Designing a minibinder against a bacterial redoxin domain-containing protein

A tryptophan in a surface loop is the most distinctive residue of this site on the target, a bacterial redoxin domain-containing protein. Its indole ring offers both a broad face for packing and a hydrogen bond donor, on a surface made mostly of loops.

The target sequence is: MKRTTILLGSALAAVALAGGVSSGLNKGEDVTPFHPSHFAGPLANTTNCFPCTFQNRPQVQVWVNGDSLPNVAKIAKSLSAAMKENQKAEFKALVVFVAEGAQAESIKNYGVALSKRDGFSGIAMATISPKDASIKNYKINLSPEVKNTVLVYRNWKVQDKLVNLTSDEKGLKTLEASIQSVVK

The starting binder, a helical protein of 70 residues, is: GVEKGKRMLKSFRNENEAEAYFKNHKATPKEFKELMRLYRKLKKKGKLPKKVYRRFYRLYRKLKRRRRRR

Predicted structure:
């Protein structure tokens, strides 16, 4: 009797109502200044504002919240290729890892090594504290089920947002389509 | 609101960031001058009255609305 009641419990209904997680600025919303700790790419060893540096150029920010490093690496490689392919439009890309303390140090060691490999040139990489004001300003959801949030924008205005982007063929094709919406 | 205007103004680290932001958002010369005046006032005083943050937010919204229309 108790087992049947538990299985029919409201938990299934609540899970259904929570279908789909939301994270990041929506289309039409403004990108704002923020100052992460850059460890690779053109802003390395600074806390310079990425959108302030590249201004109205088409840009992508990948906000990483505990995503697998292989998934992030494949996304970053795809972004480096997109930067070369869209050099005329001056497309710029940032991968920013939400982390602090020992976790941030581990991520920096991995990312520095990654940035030295072929196919990762030009990608900005940084860490940012989960307590930083930009988390709220960018509406980044730090729930464990949100592994990454991708913001695609130009002229400081978000054109597209992707949540939990995967690095399989479908995921990278989706990312490419979003990038094309701001570079043409 | 007032809190969004406050957060936006405080997000600029320095004058160059504020200038770039307002110019990139196509502020008119008059709007740019007033927006920069409010930013400099914040940096000098550390904090502004609510009505001043409200004035900044009103100008900011004007820029935002203009960018939505073709």
């Amino acid at each position: 009797m108790k087992r049947t009641t538990i299985l029919l419990g409201s938990a299934l209904a609540a899970v259904a109502l929570a279908g789909g997680v939301s994270s990041g600025l929506n289309k039409g919303e403004d990108v704002t200044p923020f100052h992460p700790s850059h460890f690779a790419g053109p802003l390395a060893n600074t806390t310079n504002c990425f959108p302030c540096t590249f201004q109205n150029r088409p840009q992508v920010q990948v906000w990483v919240n505990g995503d697998s490093l292989p998934n992030v690496a494949k996304i970053a490689k795809s972004l480096s290729a997109a930067m070369k392919e869209n050099q005329k439009a001056e497309f710029k890309a940032l991968v920013v890892f939400v982390a602090e303390g020992a976790q941030a140090e581990s991520i920096k060691n991995y990312g520095v090594a990654l940035s030295k490999r072929d196919g990762f040139s030009g990608i900005a990489m940084a860490t940012i504290s989960p307590k930083d004001a930009s988390i709220k300003n960018y509406k980044i959801n730090l729930s464990p089920e949100v592994k990454n949030t991708v913001l695609v924008y130009r002229n400081w205005k978000v054109q597209d947002k992707l949540v939990n982007l995967t690095s399989d063929e479908k995921g990278l094709k989706t990312l490419e389509a979003s990038i094309q919406s701001v570079v043409k | 609101g007032v809190e969004k205007g406050k957060r936006m103004l405080k997000s600029f680290r320095n004058e160059n960031e504020a200038e770039a932001y307002f110019k990139n958002h196509k502020a008119t010369p008059k709007e740019f001058k007033e927006l920069m005046r409010l930013y400099r006032k914040l940096k000098k005083k550390g904090k502004l009255p609510k009505k001043v943050y409200r004035r900044f937010y009103r100008l900011y919204r004007k820029l935002k609305r203009r960018r939505r229309r073709r």

All the structures and outcomes here come from a computational model rather than measurement, and real binding may differ. Each variant carries one or more swaps and is compared with the parent, meaning the best design so far.

1. The first variant combines Y21->F, Y60->E and R67->K. In the parent, the binder's Y21, on helix 2, rests against that target tryptophan, W156. On helix 4, Y60 hydrogen bonds to target D30, while R67 forms a salt bridge with D30, bonds to the backbone of target N155 and lies near the like charge of target K157. The predicted interaction suffers badly, and the model finds no reliable placement for the binder. A glutamate beside D30 may be repelled, but no single swap can be blamed.

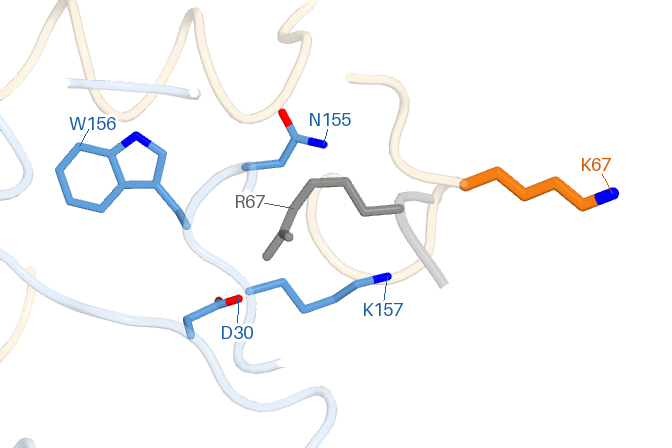
R67->K is overlaid on the parent's pose near target D30, N155, W156 and K157, with the old side chain gray, the new one orange and target residues blue. Only one of the repeated predictions is pictured each time, with dashes for its possible hydrogen bonds; a bond that most other predictions lack is treated as absent in the text.

2. R7->E reverses a charge on helix 1, where the arginine only grazes target N137. Binding is expected to stay about level, so the parent is kept. E7 forms a salt bridge with target K136, and the binder's Y21 and H25 gain hydrogen bonds to target D30. Exposed polar contacts often add little, because water already satisfies both partners, and that may apply here.

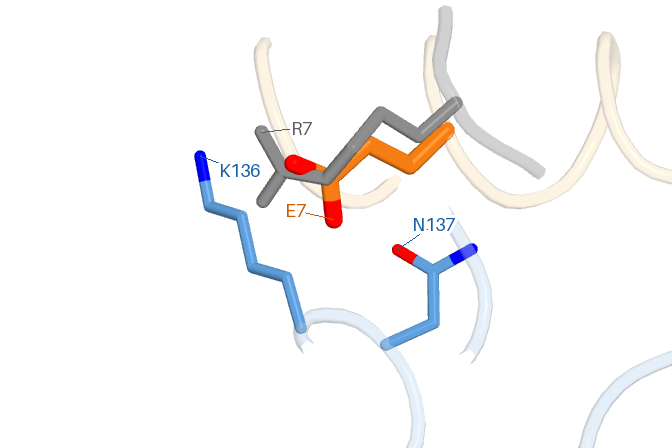
R7->E is shown with target K136 and N137.

3. E17->Q alters a helix 2 glutamate that hydrogen bonds to target H35 and sits against both H35 and target C52. The swap leaves the modelled hold far looser, with no dependable pose. Glutamine is nearly the same shape but neutral, which suggests that the carboxylate itself matters.

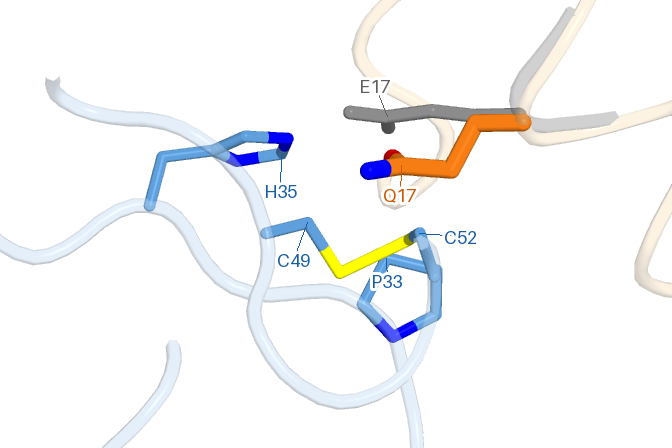
E17->Q is overlaid on the parent's pose near target P33, H35, C49 and C52.

4. E17->I puts a branched hydrocarbon in place of the same glutamate, beside target H35 and C52. In this model, the binder appears much worse at binding and cannot be placed with confidence. An isoleucine side chain cannot hydrogen bond to histidine, and nonpolar packing seems to be no substitute.

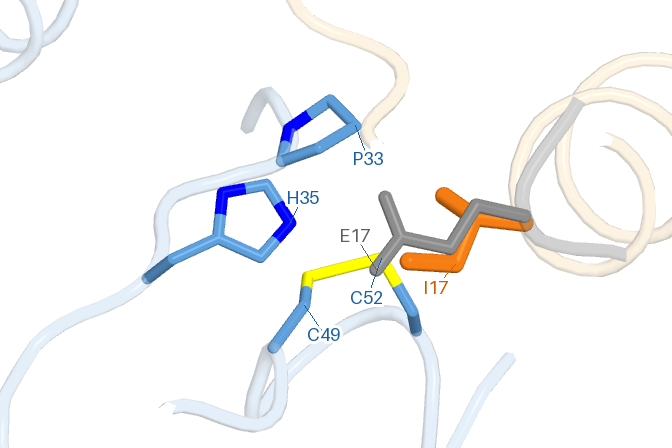
E17->I is overlaid on the parent's pose near target P33, H35, C49 and C52.

5. R13->H, N24->R and R67->D come together. The binder's loop residue R13 lies against target H35 and hydrogen bonds to the side chain and backbone of target T47. N24, on helix 2, bonds to target Q55 and W156 and touches N56, while the binder's R67 pairs with target D30. The computed interaction suffers greatly, and no trustworthy pose emerges. An aspartate facing D30 could be repelled, though the other swaps may matter as much.

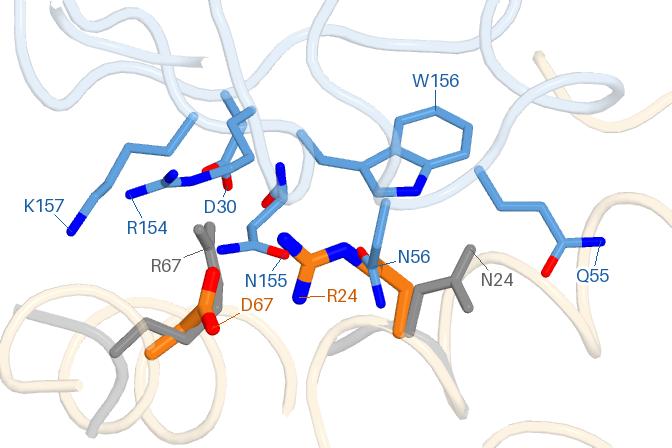
N24->R and R67->D are overlaid on the parent's pose, with target residues including D30, Q55, N56 and W156.

6. R7->H replaces the helix 1 arginine that brushes target N137. Binding is expected to fall sharply relative to the parent. Yet H7 settles against N137 and hydrogen bonds to it, so the contacts do not explain the loss.

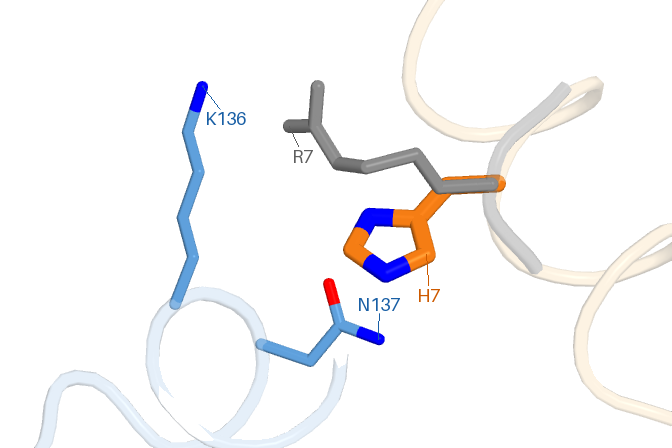
R7->H is shown with target K136 and N137.

7. E17->N puts a shorter, neutral amide where the glutamate meets target H35 and C52. It leaves the predicted hold far looser, and the binder's position becomes uncertain. Asparagine gives up both reach and charge, and the glutamine result suggests that losing the charge is enough.

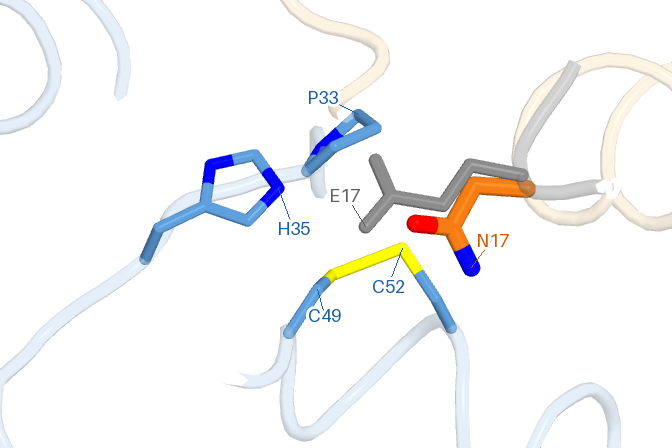
E17->N is overlaid on the parent's pose near target P33, H35, C49 and C52.

8. A18->V enlarges a helix 2 residue that has no lasting contact with the target. In this model, the binder appears better at binding, and the variant becomes the parent. V18 makes no consistent contact either. Elsewhere, the binder's Y21 gains a hydrogen bond to target D30, while its N24 loses those to target Q55 and W156. The effect is probably indirect, perhaps a change in how helix 2 sits within the binder.

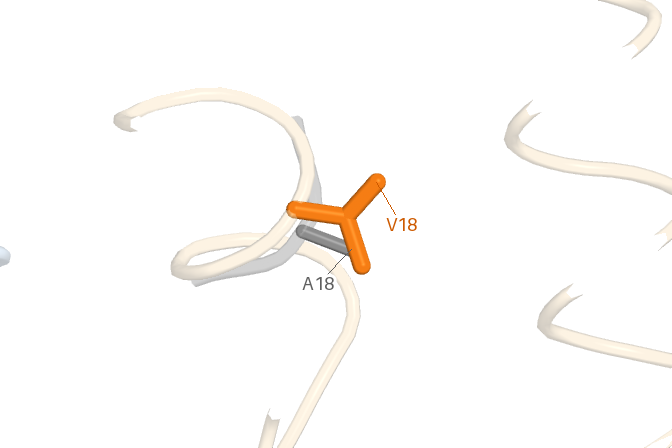
A18->V is shown, with no target residue near enough to draw.

9. R13->K keeps the positive charge of the loop residue that lies on target H35 and bonds to target T47. The predicted interaction suffers heavily. K13 still touches H35 and bonds to the T47 side chain, but the bond to the T47 backbone is gone, and a hydrogen bond gained between binder Y60 and target D30 does not make up the difference. Arginine's broad guanidinium group can probably span side chain and backbone in a way that lysine's amine cannot.

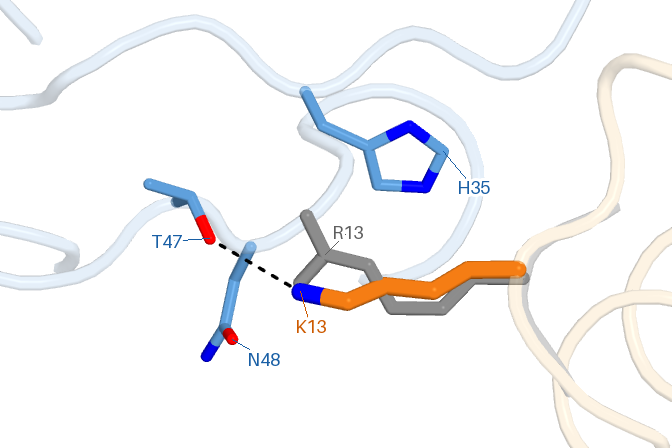
R13->K is shown with target H35, T47 and N48.

10. A20->I adds bulk on helix 2, where the alanine touches target C52. Binding is expected to increase, and the swap is carried forward. I20 leans on target Q55, and the binder's N24 regains its hydrogen bonds to target Q55 and W156. In exchange, binder S11 leaves target P33 and binder R67 loses its salt bridge with target D30. The larger side chain plausibly fills space that alanine leaves open and steadies this stretch of helix.

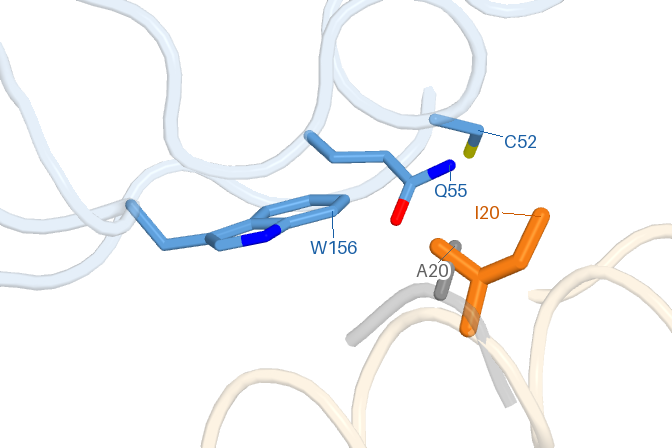
A20->I is shown with target C52, Q55 and W156.

11. N24->H replaces the asparagine that bonds to target Q55 and W156 and rests against N56 and W156. The modelled hold is looser than the parent's. H24 keeps the packing but bonds to N56 instead, and the binder's H25 slips off W156, although its R67 regains bonds to target D30 and N155. The compact amide seems better suited to linking Q55 and W156.

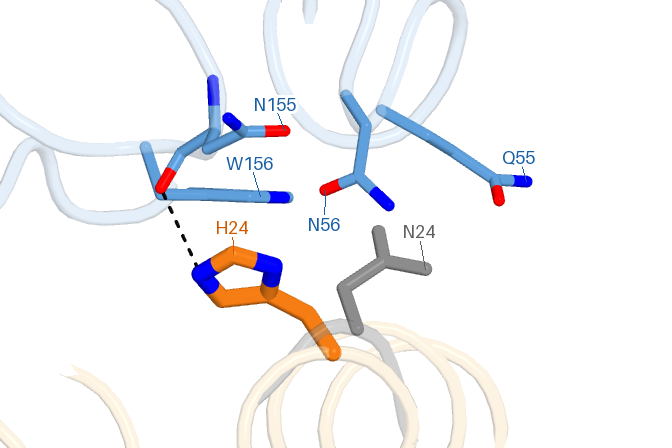
N24->H is shown with target Q55, N56, N155 and W156.

12. This variant joins R7->E, Y21->F and K64->R. In the current parent, R7 touches target N137 and the similarly charged K136. Y21 lies on target W156 and bonds to target D30, and K64, on helix 4, only skims target G28, E29 and D30. The binder appears better at binding in this model, so all three swaps enter the parent. E7 forms a salt bridge with K136, F21 keeps the contact with W156, and R64 pairs with D30 while bonding to the G28 backbone. The arginine's contacts are a plausible source of the gain, since R7->E alone changes little in an earlier parent, but no variant isolates them.

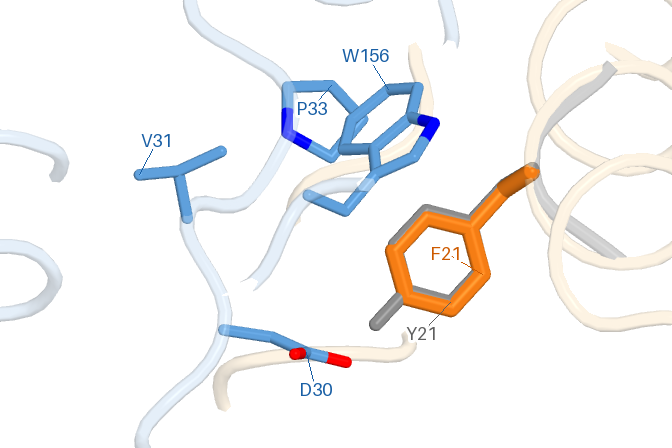
Y21->F is shown with target D30, V31, P33 and W156.

13. M8->H changes the helix 1 methionine that rests on target T32. The predicted interaction suffers. H8 still touches T32, but among other shifts, binder N24 stops packing against target W156 and binder H25 loses a hydrogen bond to target D30. A flexible, nonpolar chain may fit against T32 more easily than a rigid, polar ring.

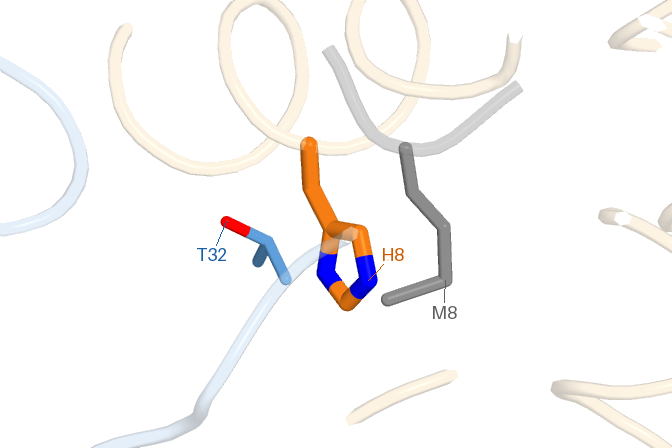
M8->H is shown with target T32.

14. E17->Q is now made in the current parent, where the glutamate still bonds to target H35 and touches target C52. Binding is expected to drop steeply, and again no pose is reliable. The gains made elsewhere apparently do not relieve the need for this carboxylate.

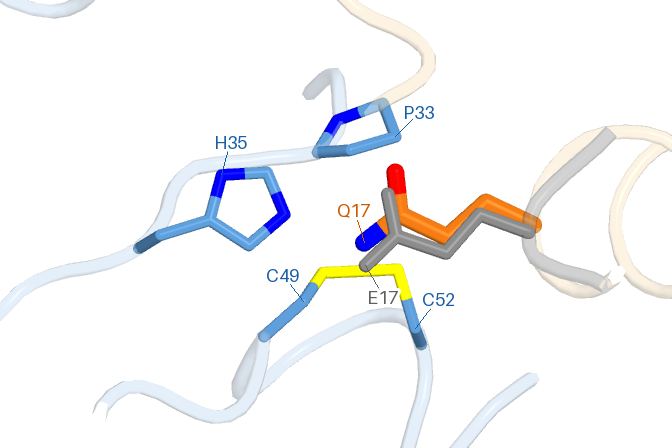
E17->Q is overlaid on the current parent's pose near target P33, H35, C49 and C52.

15. R13->F, R67->I and R68->Q replace three binder arginines. R13 engages target H35 and T47, R67 meets target D30, N155 and K157, and R68 only just reaches K157. The swaps leave the computed hold far looser. F13 stays on H35 without bonding to T47, I67 has no stable contact, and Q68 remains marginal. The binder's E7 also loses its salt bridge. The polar bonds lost at positions 13 and 67 are likely causes, though their shares cannot be separated.

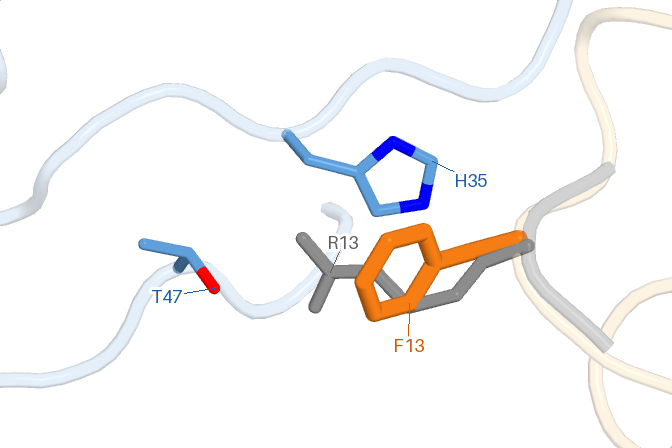
R13->F is shown with target H35 and T47.

16. E17->F puts an aromatic ring in place of the glutamate that meets target H35 and C52. In this model, the binder appears much worse at binding. It adopts a different pose, with F17 against target N65 and G66. The ring cannot reproduce the bond to H35 and may be too bulky for the original spot.

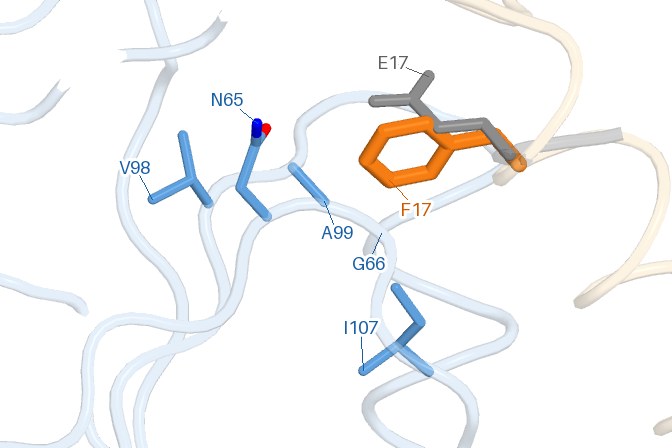
E17->F is shown with the parent overlaid on the new pose, near target N65, G66, V98, A99 and I107.

17. E7->A trims the glutamate that pairs with target K136 and touches target N137. The predicted interaction is essentially unaffected, and the parent stays. A7 has no salt bridge and scarcely reaches N137, which suggests, as variant 2 does, that this charge pair contributes little.

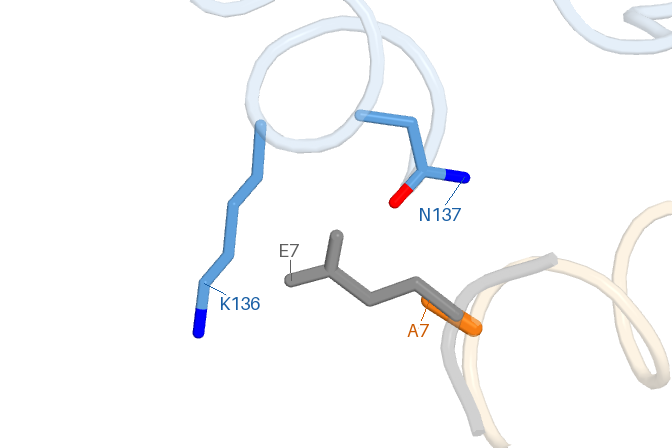
E7->A is shown with target K136 and N137.

The best design overall is variant 12, which carries R7->E, A18->V, A20->I, Y21->F and K64->R. It is predicted to bind far better than the starting design, and its interface is modelled with confidence.

Its sequence is: GVEKGKEMLKSFRNENEVEIFFKNHKATPKEFKELMRLYRKLKKKGKLPKKVYRRFYRLYRKLRRRRRRR

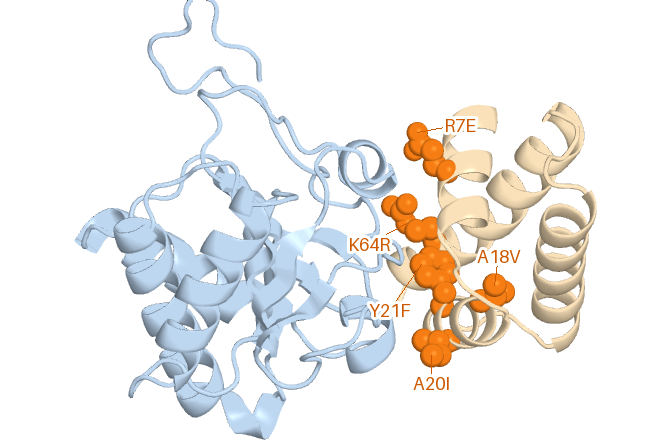
The final complex is shown with the target pale blue, the binder pale orange and the side chains that differ from the start as orange spheres.

What does this target want from a binder? The predictions most clearly favor a precise polar fit around target H35 and T47. Binder position 17 calls for glutamate, since every replacement tried, polar or nonpolar, is modelled as far worse. Position 13 calls for arginine, and even lysine falls well short.

Along helix 2, the predictions favor isoleucine at 20 against target C52 and Q55, asparagine at 24 bonding to target Q55 and W156, and valine at 18 away from direct contact. An aromatic ring at binder position 21 and histidine at 25 also cover W156. On helix 4, the best design meets target D30 with Y60, R64 and R67. Positions 21, 60, 64 and 67 change only in combinations and 25 never changes, so their individual worth is uncertain.

On helix 1, methionine is favored over histidine at 8, while position 7 tolerates arginine, glutamate or alanine. The predictions argue against histidine at 7, 8 or 24 and, more tentatively, against acidic side chains facing target D30. Above all, they favor keeping the binder's R13 and E17, however conservative a replacement may look.